# A minibinder against 6-carboxy-5,6,7,8-tetrahydropterin synthase

A loop histidine is the landmark of this site on 6-carboxy-5,6,7,8-tetrahydropterin synthase from Alphaproteobacteria. Two helices of the starting 77-residue minibinder meet it, and the interface spreads from there over neighbouring loops and strands. All structures and effects on binding described here come from computation, not experiment.

Target sequence: MLIYKDFTFDSAHVLEGYDKTHPYGRVHGHSFRARVWIKGNPESKNSMITDLGFIDKECENVKVLLDHNTLNNVDGLTNPTLEGLCIFIWKKLIIKFSDLNKIEVHRDQSGEGCIYHGPEKN

Starting binder: SARKALQLEALLVLAIRAHARVRRPEDVYEHFLRSVRKKGLDASPEEIVALFRDQLKFAKDPRDQAFYRELIRLARQ

A model of the two together, with the target as the first chain:
């Protein structure tokens, strides 16, 4: 069984190697939607309500690092791409959720997304 | 500082983006100030005006020019 939680963030980005007279050299805004998938155990004796609350809190902790920030200045995010964001979110959440299954990051306005299943082990 | 200036520009760009359908200068300015406060940035009125003037410098559309002039007017109050 898989459980998921969505969160959105709006972030800024500046392409390096361009001056401000070039459109690419100015700050750009992007809207993202992340989906975090965690493997749930339906046979667990524990209430899933506590797990959902913990998932929500940890997703909020990651959102604070990305939302309304310049991605160029986010520690541990060397490439502000869909792939880079997936890997960043994975690295933050795997510490908290050993059963983390996959991360999605989408730009819904353009219909683009990335799905990351974690580092090679399967 | 250059890093603060970049962060202020980012917050302005995101505030404009949030009001893309109806870009009222007052709404954008209030959103921008709220974002600056939420991020704990200590931005002087002079730094805010400097940001808006820099945006005006690169604006080519008369509607964008009028918009940034209005932001400057709001920040001087």
């Amino acid at each position: 069984m898989l459980i998921y939680k969505d969160f959105t963030f709006d972030s800024a980005h500046v392409l390096e190697g361009y001056d401000k007279t070039h459109p690419y050299g100015r700050v750009h805004g992007h809207s993202f939607r992340a989906r975090v998938w965690i493997k749930g155990n339906p046979e667990s004796k524990n209430s899933m309500i506590t797990d959902l609350g913990f998932i929500d809190k940890e997703c909020e902790n990651v959102k604070v690092l990305l939302d309304h920030n310049t991605l160029n200045n986010v520690d541990g995010l060397t490439n502000p791409t869909l792939e880079g964001l997936c890997i960043f979110i994975w690295k933050k959440l795997i510490i908290k959720f050993s059963d983390l299954n996959k991360i999605e990051v989408h730009r819904d306005q353009s219909g683009e997304g990335c799905i990351y299943h974690g580092p090679e082990k399967n | 500082s250059a890093r603060k200036a970049l962060q202020l520009e980012a917050l302005l760009v995101l505030a404009i983006r949030a009001h893309a359908r109806v870009r009222r200068p007052e709404d954008v300015y209030e959103h921008f100030l709220r974002s600056v406060r939420k991020k704990g940035l200590d931005a002087s009125p002079e730094e805010i005006v400097a940001l808006f003037r820099d945006q005006l410098k690169f604006a080519k559309d008369p509607r964008d020019q009028a918009f940034y002039r209005e932001l400057i007017r709001l920040a001087r109050q």

The landmark is the target's His68, met by Gln7, Leu11 and Leu14 of binder helix 1 and Lys39 of helix 2. Further along helix 1, Arg17 reaches the target strand from Gly29 to Ser31. Each trial makes substitutions in the current lead, the best design so far, and is compared with it.

## The central face of helix 1

Trial 1 combines V13T and L14Y, and predicted affinity is severely compromised. In the starting binder, Val13 rests against the target's Val27, while Leu14 lies against the target's Asp10, Ser11 and His68. The variant cannot be placed reliably on the target, so its contacts are unknown. Threonine adds polarity at a hydrophobic contact and tyrosine adds bulk, but this trial cannot separate the two. Neither is kept.

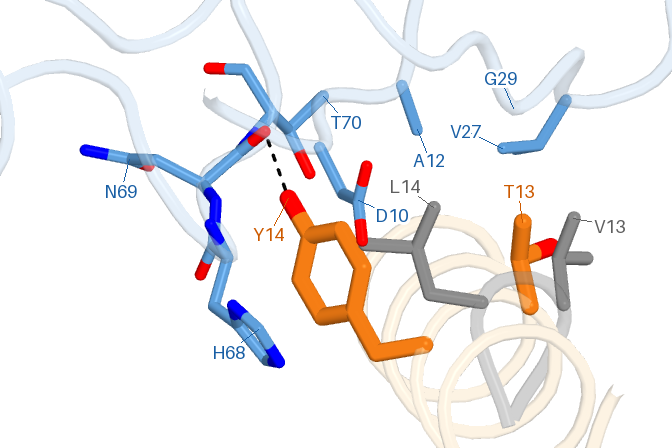
V13T and L14Y near the target's Asp10, Val27 and His68, with old side chains in gray, new ones in orange and target residues in blue. Throughout, dashed lines are the polar contacts of just the one model drawn; the text goes by what most predictions agree on, which may be fewer bonds.

In trial 2, the E9Y form of the binder is predicted to grip the target much less tightly. The binder's Glu9 forms a salt bridge with the target's Lys20 and leans on Val27. With tyrosine, no dependable binding arrangement emerges. A plausible inference is that this position needs a negative charge facing the lysine, or has no room for a ring. Glu9 stays.

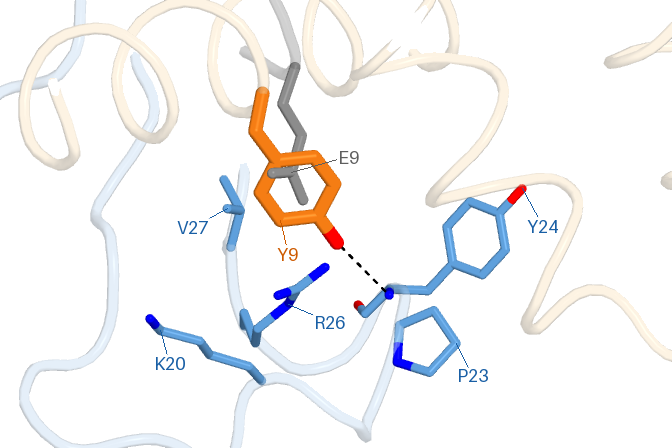
E9Y beside the target's Lys20, Tyr24, Arg26 and Val27.

Trial 3 makes L14Y alone, and the modelled grip loosens sharply. Leucine's fit against the target's Asp10, Ser11 and His68 again gives way to an uncertain complex. L14Y is therefore enough to account for trial 1, leaving the effect of V13T unknown. The space probably suits leucine's shape better than a long, rigid ring, and the starting binder remains the current lead.

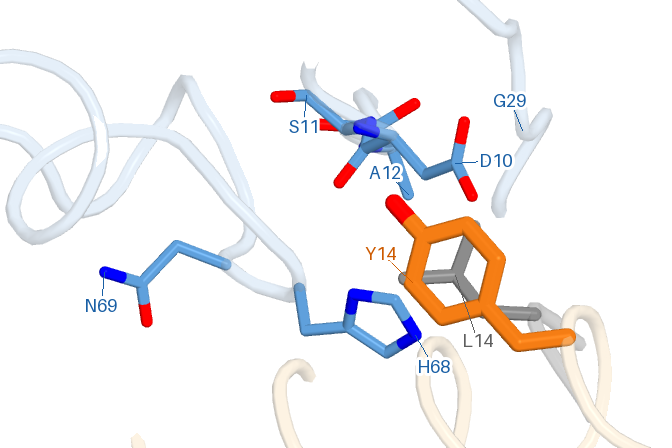
L14Y among the target's Asp10, Ser11, Ala12 and His68.

## Along the His68 loop

Trial 4 introduces S35H in helix 2, and the variant's predicted binding outperforms the current lead. The binder's Ser35 only grazes the target's His68, whereas histidine is long enough to lie against it. Elsewhere, the binder's His31 gains a hydrogen bond to His68, and its Arg3 meets the target's Asn73. Fuller coverage of His68 may help in this setting, although those other changes could contribute. S35H is carried forward.

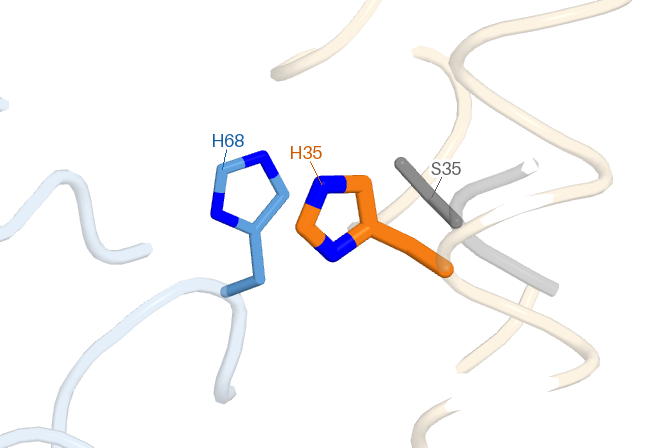
S35H next to the target's His68.

Following L6I and L14A in trial 5, the binder is expected to bind far less tightly. Its Leu6 has only glancing contact here with the target's Val14, Val27, Thr70 and Asn73, while its Leu14 sits firmly against Asp10, Ser11 and His68. The variant has no trustworthy placement. Shrinking Leu14 could leave a gap at the centre of the interface, but L6I is not tested separately and may share the responsibility. Both are dropped.

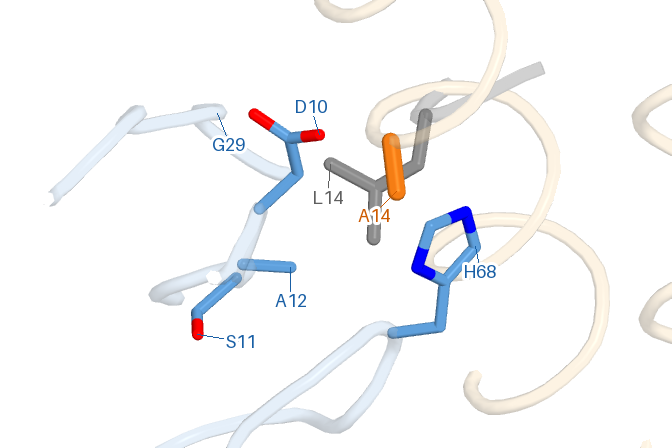
L14A with the target's Asp10, Ser11, Ala12 and His68.

Trial 6 is A10T, and predicted affinity improves. The binder's Ala10 hardly reaches the target's Ala12, Val27 and Thr70. Threonine settles against Ala12 and hydrogen-bonds to Thr70, suggesting a small space that suits both a methyl group and a hydroxyl. The binder's Gln7 also gains hydrogen bonds to the target's Asn69 and the backbones of His68 and Thr70, while the bond from binder His31 to His68 disappears. A10T joins the current lead.

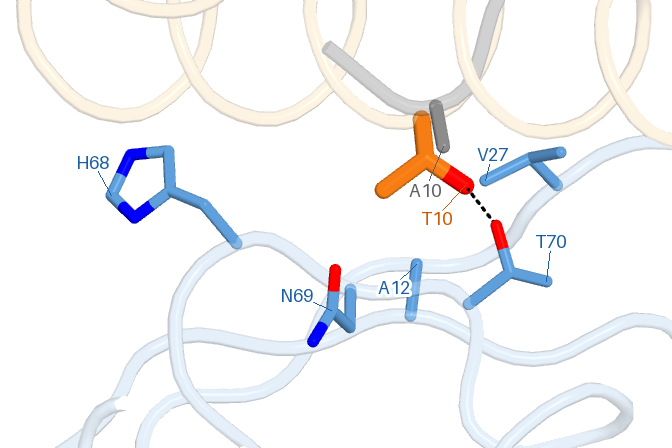
A10T near the target's Ala12, Val27 and Thr70.

## Polar contacts at either end of helix 1

In trial 7, the R17Y form is predicted to hold the target much less tightly. The binder's Arg17 runs along the target's Gly29 and His30, hydrogen-bonding to the Gly29 backbone and to Ser31. Tyrosine instead touches Ser31 and bonds to the target's Gln109. The binder's Gln7 also loses its bonds to Thr70, and Glu9 loses one to the Val27 backbone. The stiff ring seemingly cannot follow the strand as a flexible chain does, and may shift the helix. Arg17 stays.

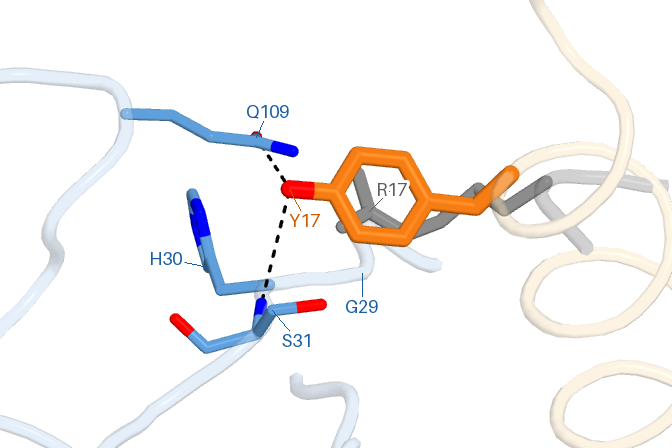
R17Y with the target's Gly29, His30, Ser31 and Gln109.

Trial 8 makes Q7Y, and the computed grip loosens greatly. The binder's Gln7 hydrogen-bonds to the target's Asn69 and Thr70 and to the backbones of His68 and Thr70. Tyrosine touches and bonds to Asn69 alone, and the salt bridge from binder Glu9 to target Lys20 is lost. Tyrosine may be too long to reach the His68 backbone without displacing the helix. It is not kept.

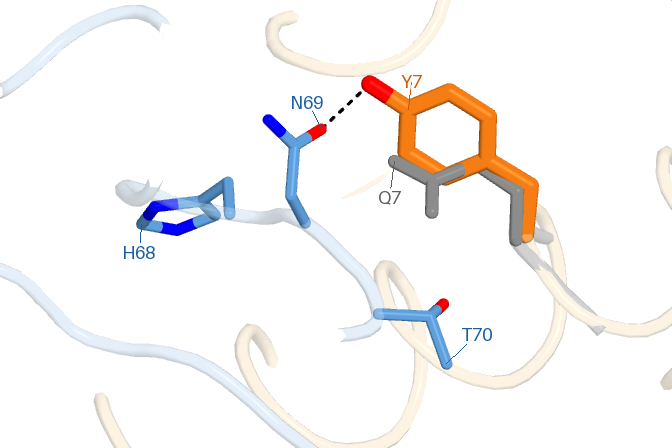
Q7Y beside the target's His68, Asn69 and Thr70.

Trial 9 puts Q7H at the same position, and its predicted binding surpasses that of the current lead. Histidine keeps glutamine's hydrogen bonds to the target's His68 backbone and Asn69, but gives up those to Thr70. The comparison with tyrosine suggests that a compact polar group reaching the His68 backbone is what matters. The contacts alone do not explain the advantage over glutamine. Q7H is carried forward.

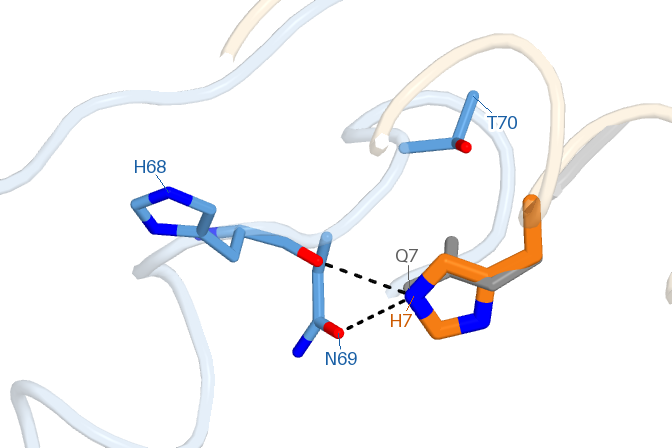
Q7H beside the target's His68, Asn69 and Thr70.

## The rim and the scaffold behind it

Following I72L in trial 10, the binder is expected to bind about as tightly as the current lead. Neither isoleucine nor leucine at this helix 4 position makes lasting contact with the target. The binder's Glu9 loses its hydrogen bond to the target's Val27 backbone, at no evident cost. Ile72 is retained.

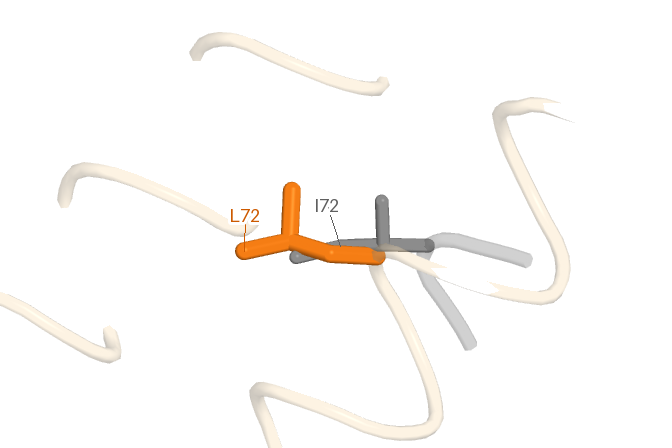
I72L, with no target residue close enough to be drawn.

Trial 11 is L6T, and predicted affinity is essentially unaltered. The binder's Leu6 now touches the target's Val14 and Thr70, and the shorter threonine keeps only Thr70. Meanwhile, binder His35 gains a hydrogen bond to the target's His68. The Val14 contact appears dispensable, or its loss is offset. The current lead keeps Leu6.

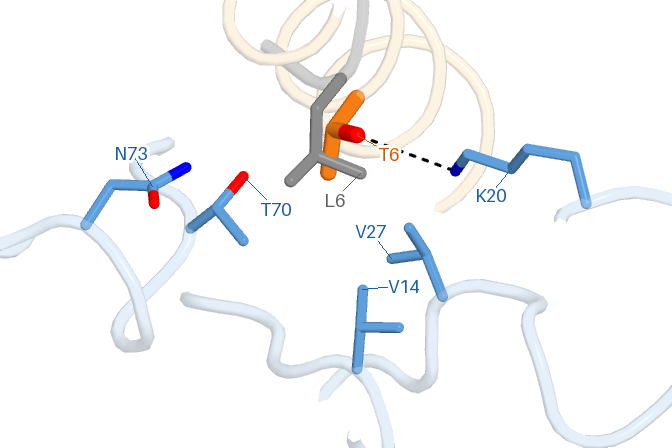
L6T near the target's Val14, Val27, Thr70 and Asn73.

In trial 12, the V49I form is predicted to grip about as tightly as the current lead. This helix 3 position has no persistent target contact with either side chain. Binder Leu6 slips away from the target's Val14, again suggesting that this contact matters little. V49I is not adopted.

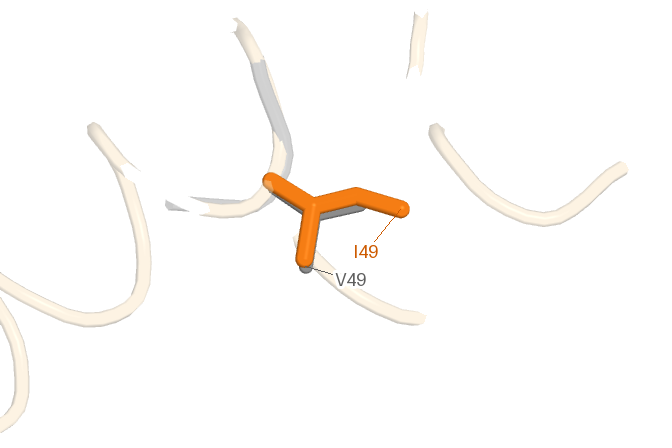
V49I, with no target residue in drawing range.

## From the Gly29 strand back to His68

Trial 13 pairs L14M with R17E, and the modelled grip loosens drastically. Methionine preserves the contacts of binder Leu14 with the target's Asp10, Ser11 and His68. Glutamate only skims the target's Gly29, giving up arginine's hydrogen bonds and its contact with His30. A new bond from the binder's Leu6 backbone to target Thr70 does not compensate. R17E is the likelier cause, being shorter and placing a negative charge near the target's Asp10, but it is not isolated. Neither is kept.

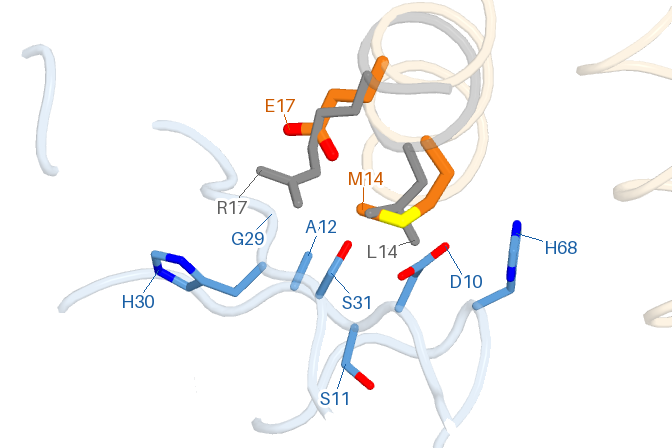
L14M and R17E with the target's Asp10, Gly29, His30, Ser31 and His68.

Trial 14 combines R17M and H31D, and the variant's predicted binding outperforms the current lead. Methionine forgoes arginine's hydrogen bonds, yet still lies along the target's Gly29 and His30 and also reaches Asp10. Binder His31 only brushes the target's His68, and aspartate there makes no lasting contact. Binder His35 gains a hydrogen bond to His68, while Glu9 loses its bond to the Val27 backbone. Covering the strand may matter more than bonding to it, though neither substitution can be credited alone. Both are carried forward.

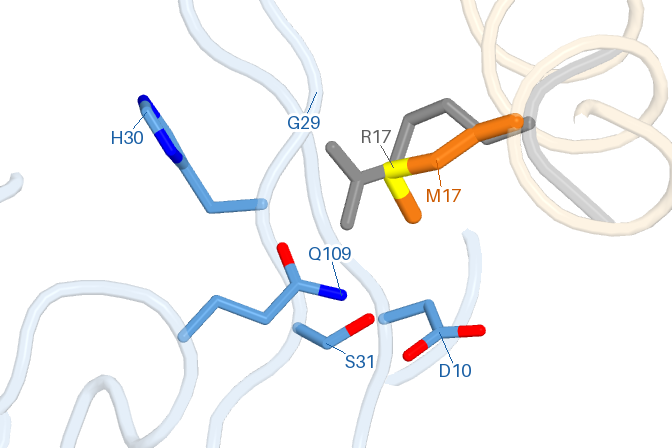
R17M with the target's Asp10, Gly29, His30 and Ser31.

In trial 15, with L6V, the binder is expected to bind about as tightly as before. Like threonine, valine keeps binder Leu6's contact with the target's Thr70 and loses Val14. This rim position appears to tolerate smaller side chains, polar or not. Leu6 remains.

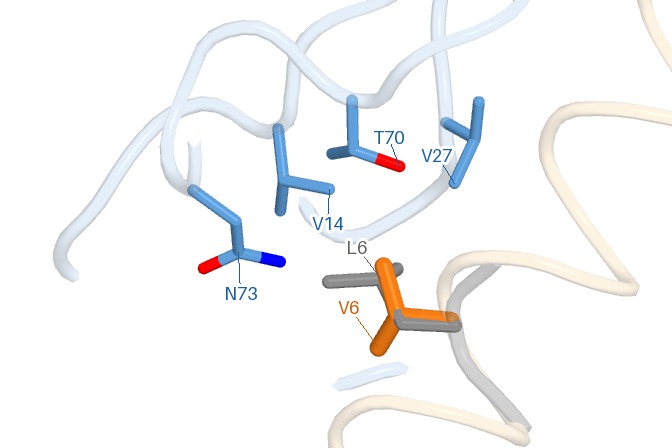
L6V near the target's Val14, Val27, Thr70 and Asn73.

Trial 16 restores serine with H35S, and predicted affinity is about unchanged. The binder's His35 lies against the target's His68 and hydrogen-bonds to it, while serine scarcely reaches it. The contacts do not explain why histidine helps in trial 4 yet is dispensable here, though the intervening substitutions may have made it redundant. His35 is retained.

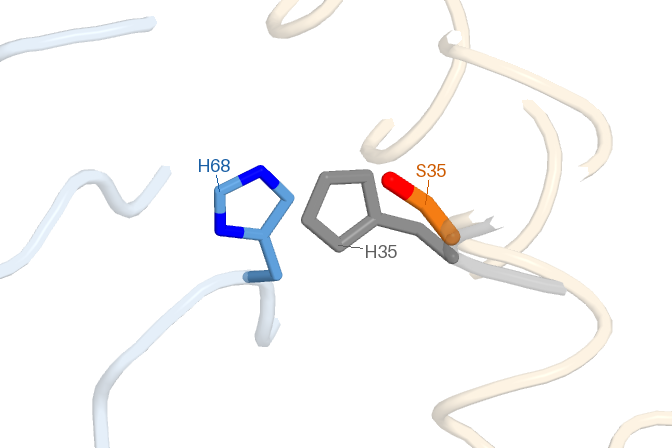
H35S next to the target's His68.

## What this target wants from a binder

The best design is that of trial 14, carrying Q7H, A10T, R17M, H31D and S35H. Its modelled interface is confident, and it is predicted to bind far better than the starting binder.

Final binder: SARKALHLETLLVLAIMAHARVRRPEDVYEDFLRHVRKKGLDASPEEIVALFRDQLKFAKDPRDQAFYRELIRLARQ

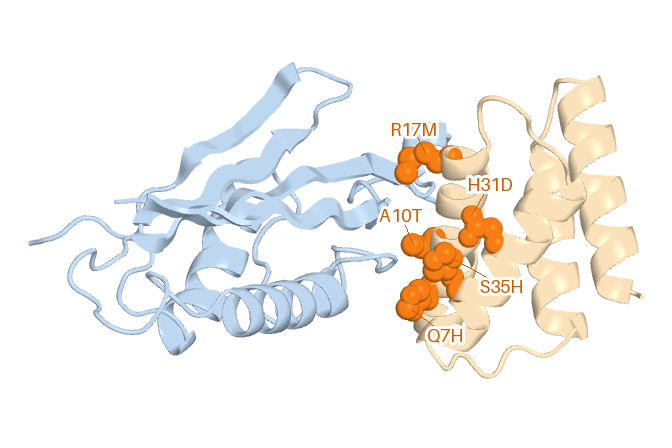
The final complex, with the target in pale blue, the binder in pale orange and side chains that differ from the start as orange spheres.

The predictions favor an interface carried by helix 1. At binder position 7, they favor a compact polar side chain, preferably histidine, bonding to the target's His68 backbone and Asn69. Position 10 suits threonine, which meets target Ala12 and Thr70. Leucine is the best-supported choice at position 14, as is glutamate at position 9, facing target Lys20. Position 17 seems to suit a long, flexible chain along target Gly29 and His30, with methionine favored in combination with H31D.

The binder's Leu11 and Lys39 also meet His68 in both the starting and final models, but are untested. Binder positions 6, 49 and 72 tolerate the modest changes tried, and histidine at 35 looks optional in the final design. The predictions argue against tyrosine at binder positions 7, 9, 14 and 17 and, less certainly because they come in pairs with other substitutions, against alanine at 14 and glutamate at 17.